# Tuning a minibinder against a bacterial TnpV protein

The target is a bacterial TnpV protein, possibly a single domain of it, and the binder is a helical miniprotein of 76 residues. Every structure and outcome here comes from computer prediction, with nothing measured in an assay.

Target sequence: MFHWNAELYMDDKVKRKPARYRRIVEGRKIAGTCYCITLPANEKNCMDVYSSRQFWFRYYRELDIEIIGLAADREGARQVICQMAQDIIRDFGEMNAESVKAYFCAEKEGEDR

Starting design: METLPLRLLRLRNQAFDRIDAMGDEGYDEARAERIFNDAMAAIMRKYGLTRDEVARLILQGFQEDLRNDELLALVQ

This is the structural model for those sequences.
Amino acid sequence: MFHWNAELYMDDKVKRKPARYRRIVEGRKIAGTCYCITLPANEKNCMDVYSSRQFWFRYYRELDIEIIGLAADREGARQVICQMAQDIIRDFGEMNAESVKAYFCAEKEGEDR
Amino acid sequence: METLPLRLLRLRNQAFDRIDAMGDEGYDEARAERIFNDAMAAIMRKYGLTRDEVARLILQGFQEDLRNDELLALVQ
């Protein structure tokens, strides 16, 4: 099941048509493509990166995946990850598995406006 | 030097290349799914793998490829 972080990072192409790219992911489509940056399956890692086409496989349908970033292509994914890193280092002084988790979990708990 | 995960990733990417070659005018989602399913079935048959095993190995290959391409250096 896909869980969309409340403050989703996006590249410029996704920002122009966000519903289209979310639909590619939620529909597990192989015809479209995008890159999903997610909280990691392995707690020692900072985050995972998927091509949306990987979600077509049945193996991934049983997983709970929290999407924290979405990009139209590989270069956009690199730019999104760089922006995340800058923001996390600004707020926590470092980027590691713990600061990434705290950054994205804190926004769910601390952003009641 | 090509590990099994990287080889399966390459074979899956060849299927995507065939799908992408249809272009906008020739694009048909059902045809794309048939091309992809046929390629995955061929992999399963050639290597004696289940669908779940192919999926796991391709993910492993994807992660290996990202490490080689320095994209993951930003997430370490």
């Amino acid at each position: 099941m896909f869980h969309w972080n409340a403050e989703l990072y996006m590249d410029d192409k996704v920002k122009r048509k966000p519903a289209r790219y979310r639909r590619i992911v939620e529909g597990r489509k192989i015809a479209g493509t995008c890159y999903c940056i997610t909280l990691p399956a392995n707690e020692k890692n900072c985050m995972d990166v998927y091509s949306s086409r990987q979600f077509w496989f049945r193996y991934y349908r049983e997983l709970d995946i929290e999407i924290i970033g979405l990009a139209a292509d590989r270069e956009g994914a690199r730019q999104v990850i760089c922006q995340m890193a800058q923001d996390i280092i600004r707020d926590f002084g470092e980027m590691n598995a713990e600061s990434v988790k705290a950054y994205f979990c804190a926004e769910k708990e601390g952003e009641d406006r | 030097m090509e590990t099994l995960p990287l080889r399966l990733l390459r074979l899956r990417n060849q299927a995507f290349d065939r799908i992408d070659a249809m272009g906008d005018e020739g694009y048909d989602e059902a045809r794309a799914e048939r091309i992809f399913n046929d390629a995955m079935a061929a992999i399963m048959r050639k290597y004696g793998l289940t669908r779940d095993e192919v999926a796991r190995l391709i993910l492993q290959g994807f992660q290996e490829d990202l490490r080689n391409d320095e994209l993951l250096a930003l997430v370490q």

The starting design meets the target with four helices. On helix 1, binder F16 and D20 engage target R53, and on helix 2, binder F36 rests against target I30, W56 and F57. Helix 3 lays binder F62 across target Y35, V49, Y50 and Q54, while binder D65 and, in the next loop, D69 form salt bridges with target R74. Helix 4 gathers binder L71, L74 and V75 around target I81.

Each variant is made from the best design so far, called the parent sequence, and compared with it. Changes are always in the binder.

1. Relative to the parent sequence, L to Y at position 71 with V to F at position 75 is predicted to weaken the association. In the parent, these helix 4 residues cover target M47, R78 and I81. The variant cannot be placed reliably on the target. Two aromatic rings may be too bulky for a patch that accommodates leucine and valine.

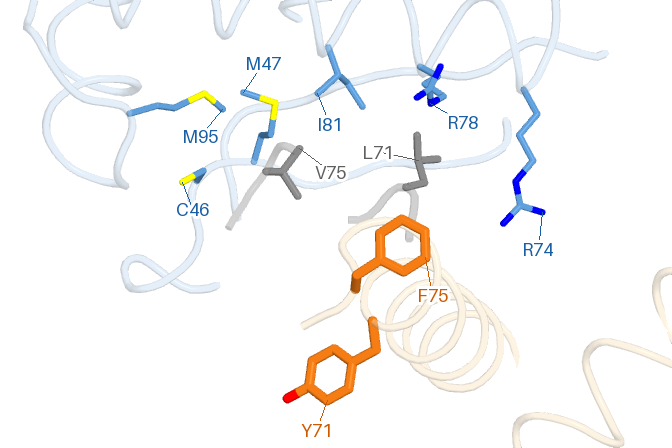
L to Y at position 71 and V to F at position 75, overlaid on the parent's pose, with old side chains gray, new ones orange and target residues, including M47, R78 and I81, blue. Only one of the repeated predictions is pictured each time, with dashes for its possible hydrogen bonds; the text goes by what most predictions agree on, which may be fewer bonds.

2. Set against the parent sequence, the variant with F to Y at position 36 and L to I at position 66 shows inferior predicted binding. Binder F36 sits among hydrophobic target side chains, where a hydroxyl could be costly to bury. Binder L66 touches target V49, and isoleucine branches differently. No dependable complex emerges, so either change could be responsible.

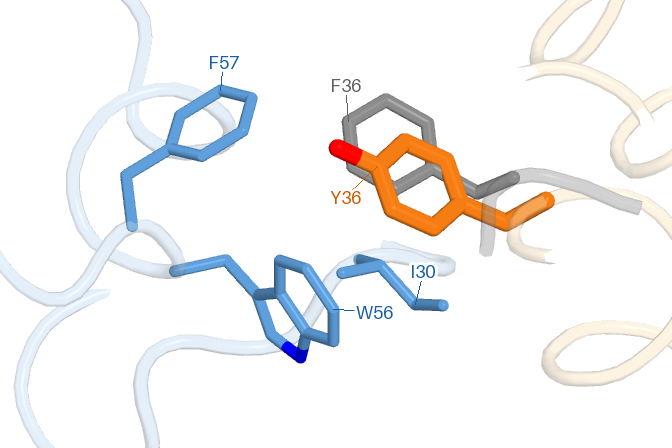
F to Y at position 36, beside target I30, W56 and F57.

3. With D to Y at position 65 and L to R at position 74, computed recognition of the target is poorer. The first change removes an acid paired with target R74, and the second puts a positive charge where leucine lay against target I81 and C82. Both plausibly hurt, though the variant's placement is too uncertain to confirm this.

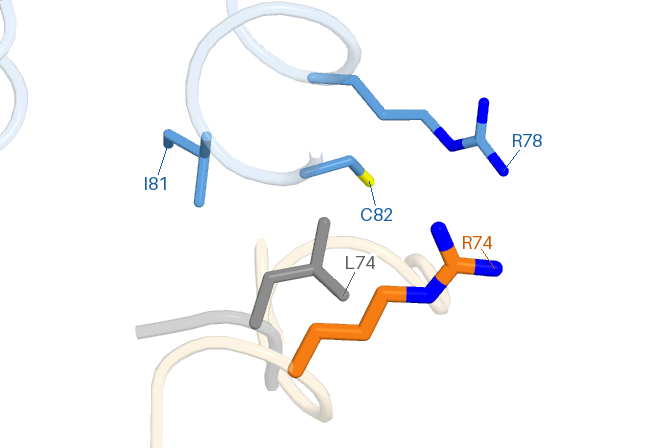
L to R at position 74, with target R78, I81 and C82.

4. With Q to E at position 14 and A to E at position 55 in place, the target is predicted to be engaged better than by the parent sequence. Position 14, on helix 1, has no lasting contact before or after. On helix 3, binder A55 lay against target F57, whereas E55 only grazes target W56. Elsewhere, the binder gains packing on target loop residues K29, A31 and G32 and gives up some on Y50, W56 and F57. The glutamates' own contacts do not explain the gain. Both are carried forward.

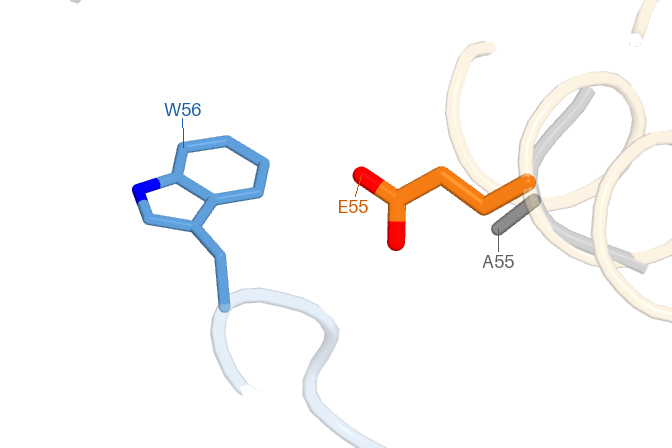
A to E at position 55 near target W56, with the old binder overlaid on the new pose.

5. The variant with G to D at position 26 and V to L at position 75 performs worse than the parent sequence in the prediction. Loop position 26 makes no consistent contact in either form. Binder V75 touches target M47 and shares a backbone hydrogen bond with target C46, while leucine meets target I81 instead. Target R74 also trades its salt bridge with binder D69 for one with binder E70. The longer side chain may unseat the end of helix 4.

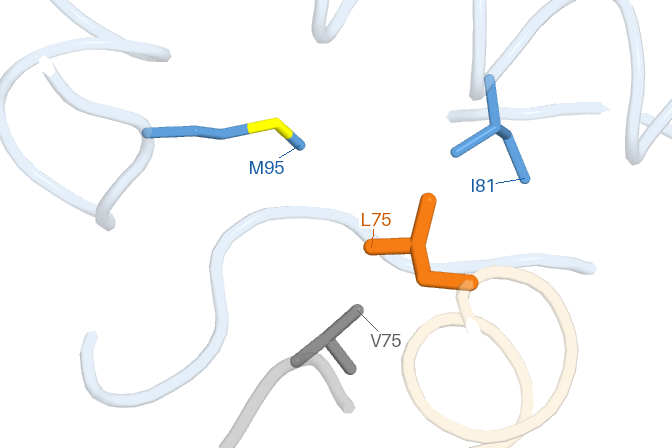
V to L at position 75 near target I81 and M95, with the old binder overlaid on the new pose.

6. For A to E at position 32 with N to H at position 37, we'd expect binding to be much weaker than the parent's. On helix 2, binder A32 nestles against target I30 and A31, while binder N37 only brushes target W56. The variant has no trustworthy pose. A large charged group in alanine's place seems the likelier culprit, but neither change is tested alone.

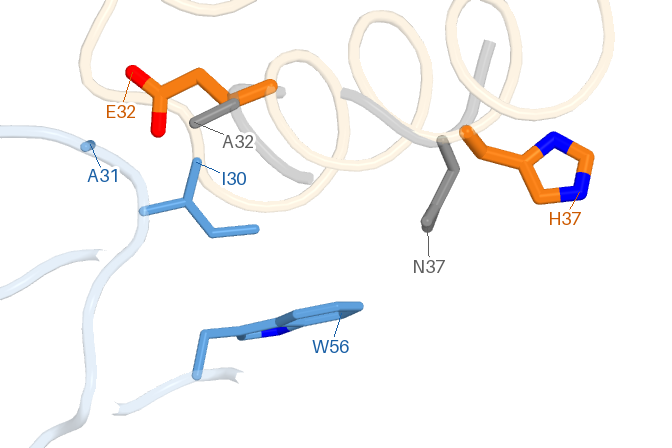
A to E at position 32 and N to H at position 37, with target I30, A31 and W56.

7. Changing I to V at position 58 and F to H at position 62 weakens the modelled association. On helix 3, binder I58 contacts target F57, and binder F62 now lies on target S51 and Q54. Both replacements are smaller and histidine is more polar, so lost packing is a reasonable guess, although the new contacts cannot be read with confidence.

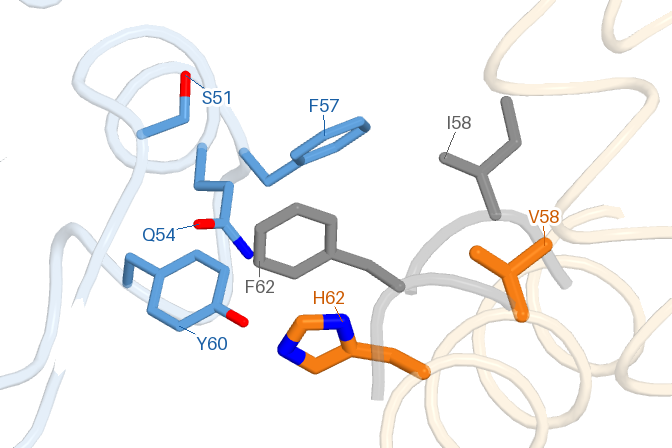
I to V at position 58 and F to H at position 62, with target S51, Q54, F57 and Y60.

8. The variant with K to E at position 46 and E to A at position 55 is inferior to the parent sequence in predicted binding. Binder K46, on helix 2, has no stable target partner, and binder E55 only skims target W56. The variant finds no reliable placement, even though the starting design had one with alanine at position 55. The contacts leave this result unexplained.

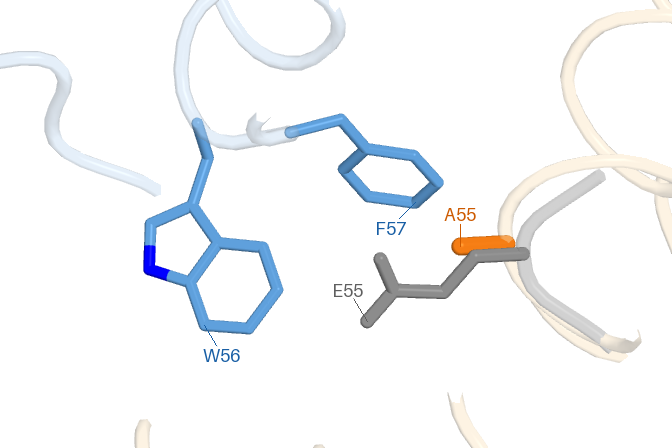
E to A at position 55, overlaid on the parent's pose near target W56 and F57.

9. In the variant with E to K at position 29 and L to F at position 74, predicted recognition is poorer. Binder E29, on helix 2, leans on target K29 and hydrogen bonds to the backbone of target I30 and A31. Lysine keeps none of this, probably because its side chain cannot accept hydrogen bonds and faces a like charge. Binder position 74 has no steady contact either way. A new salt bridge from binder D17 to target R53 apparently fails to compensate.

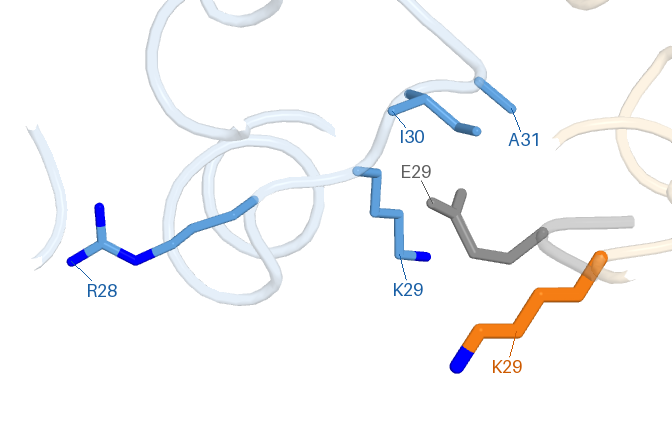
E to K at position 29, with target R28, K29, I30 and A31.

10. With A to L at position 32 and F to R at position 62, modelled engagement is worse than the parent's. Leucine may crowd target I30 and A31, where alanine fitted, and arginine replaces the ring lying on target S51 and Q54 with a flexible, charged chain. The binding arrangement becomes uncertain. Each position has now featured in two losses, always alongside another change.

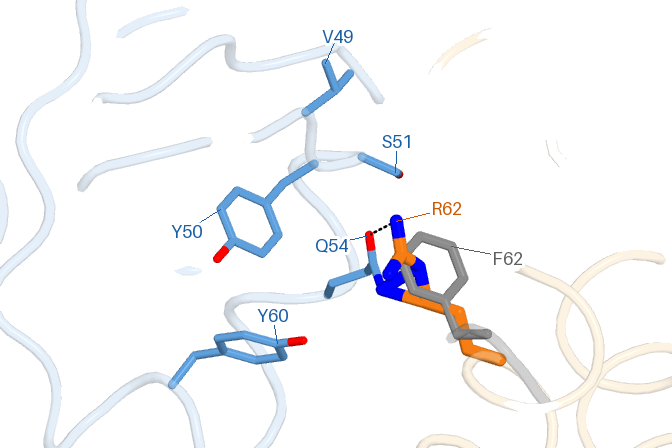
F to R at position 62, with target V49, Y50, S51, Q54 and Y60.

11. The variant with M to Q at position 44 and L to F at position 71 is predicted to perform worse than the parent sequence. Binder M44, on helix 2, has no regular target contact, so any effect there may act through the binder's fold. Binder L71 rests on target R78. As with tyrosine earlier, a ring at this position coincides with an unsettled pose.

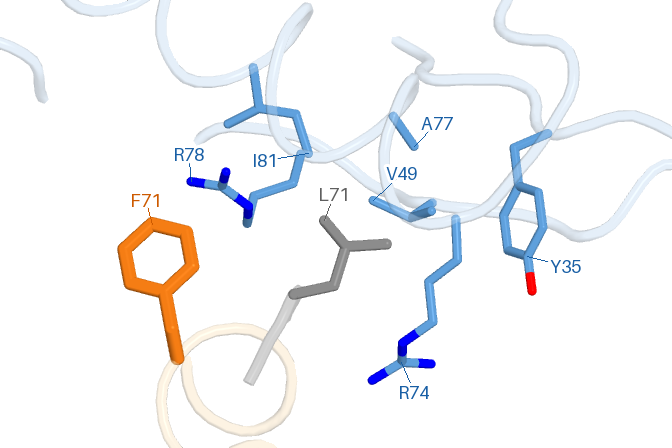
L to F at position 71, overlaid on the parent's pose near target R74, A77, R78 and I81.

12. For E to A at position 29 with D to S at position 69, we'd expect weaker binding than the parent's. Alanine loses the hold on target K29, I30 and A31, as lysine did, which suggests that the missing glutamate matters more than any repulsion. Binder S69 touches target R74 and makes a backbone hydrogen bond with target R78, but lacks aspartate's salt bridge to that first arginine.

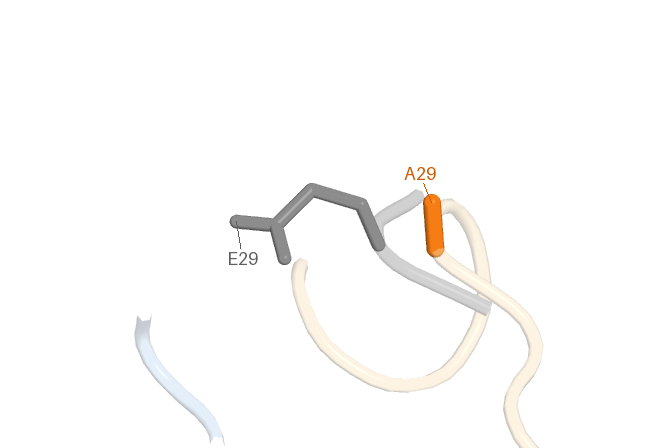
E to A at position 29, with the old binder overlaid on the new pose.

13. Relative to the parent sequence, I to M at position 19 with L to F at position 71 greatly weakens the predicted association. Binder I19, on helix 1, fits against target I30 and A31, and binder L71 against target R78. The variant yields no credible complex. The drop exceeds that of the earlier F71 variant, hinting that flexible methionine is a poor substitute for branched isoleucine here.

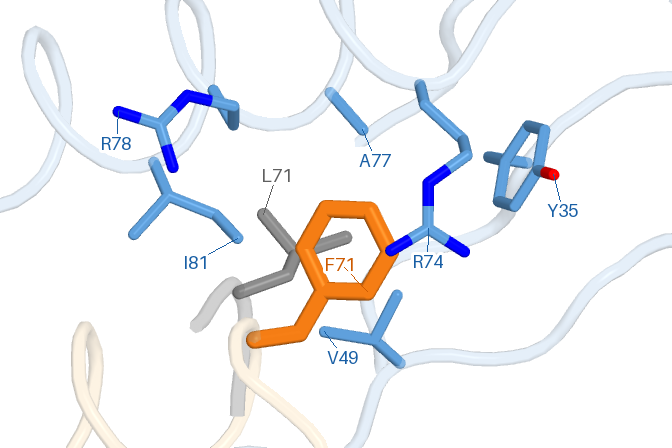
L to F at position 71, with target Y35, V49, R74, A77, R78 and I81.

14. With R to Y at position 51 and L to Y at position 66, computed binding is superior to the parent's. The old helix 3 residues made only glancing contact with target W56 and V49, respectively. Binder Y51 now packs against target W56 and hydrogen bonds to it, while binder Y66 hydrogen bonds to the backbone of target V49. Tyrosine's long reach and polar tip seem to suit both sites, though their shares cannot be separated. Both changes are kept.

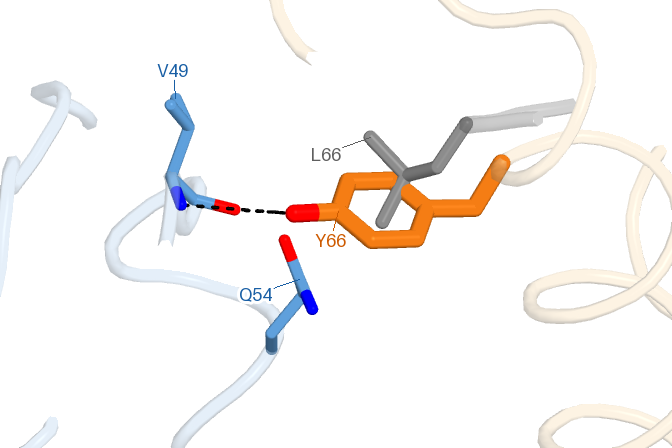
L to Y at position 66, with target V49 and Q54.

15. In the variant with R to V at position 12 and L to E at position 71, predicted recognition is far better. Binder R12, on helix 1, lay on target W56 and F57, whereas valine has no persistent contact. The pose shifts, with binder F16 taking up those two rings and binder N13 hydrogen bonding to target R53. Binder L71 touched target R74, A77 and R78, and glutamate keeps the packing on R78 while adding a salt bridge. Making room at one site and matching charge at the other may both help. This becomes the parent sequence.

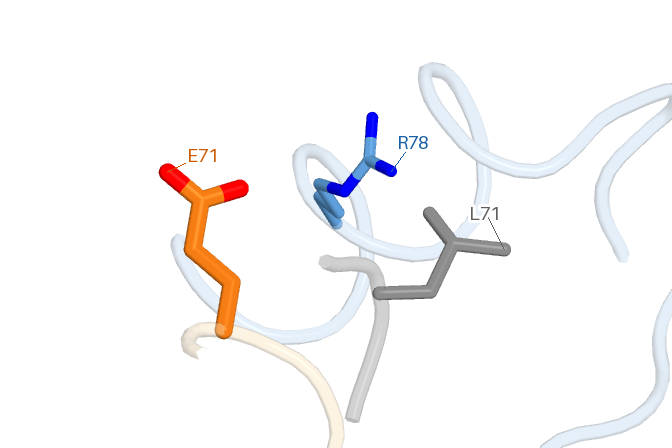
L to E at position 71 beside target R78, with the old binder overlaid on the new pose.

16. With N to W at position 13 and D to N at position 20, the target is predicted to be engaged about as well as by the parent sequence. On helix 1, tryptophan trades a hydrogen bond to target R53 for packing on target S51 and R53. Binder N20 keeps the contacts with target G32 but loses the hydrogen bond to target T33 and the salt bridge to target R53. Added packing may offset the lost polar bonds. Neither change is kept.

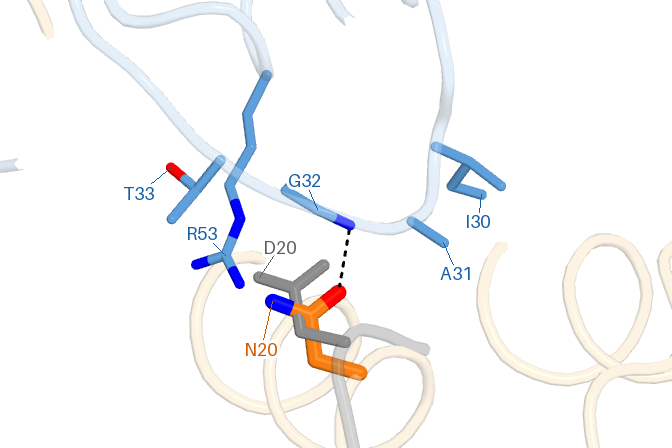
D to N at position 20, with target G32, T33 and R53.

The best design is variant 15, which is predicted to bind far better than the starting design. It carries R to V at position 12, Q to E at 14, R to Y at 51, A to E at 55, L to Y at 66 and L to E at 71.

Final design: METLPLRLLRLVNEAFDRIDAMGDEGYDEARAERIFNDAMAAIMRKYGLTYDEVERLILQGFQEDYRNDEELALVQ

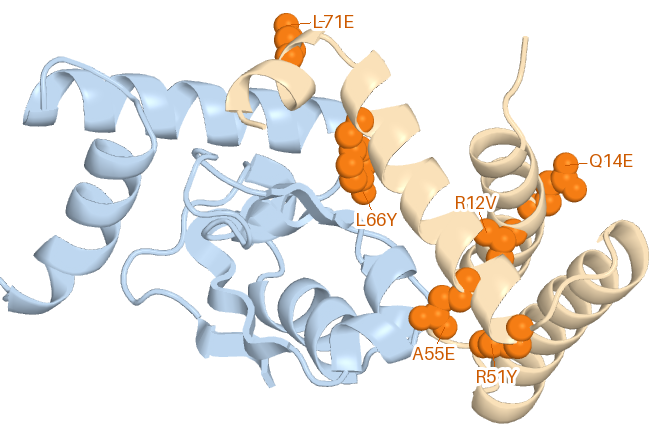
The final complex, with the target pale blue, the binder pale orange and side chains that differ from the start as orange spheres.

The predictions favor a binder that meets this target's basic residues with acids. In the confidently modelled final complex, binder D17 and D20 pair with target R53, and binder D65, D69 and E71 share target R74 and R78. Binder D24 and E33 reach target R20 and K29, respectively. The charge at binder position 20 appears dispensable, at least alongside tryptophan at 13.

They also favor hydrophobic cover for target W56 and F57, supplied by binder F16, I19, F36, M40, I58 and L59. The target stretch from V49 to Q54 suits aromatic rings at binder positions 62 and 66, with tyrosine at 66 adding hydrogen bonds. A compact valine at binder position 75 fits against target M47 and I81 while its backbone bonds to the target's. Binder V12, E14 and Y51 arrive in improved variants but show no steady final contact, so their own value is uncertain.

The predictions argue against aromatic rings at binder position 71, larger side chains at 32 or 75, polar replacements for F62, and removing E29 while it holds the target's loop. Because all changes come in pairs, each of these cautions is an inference.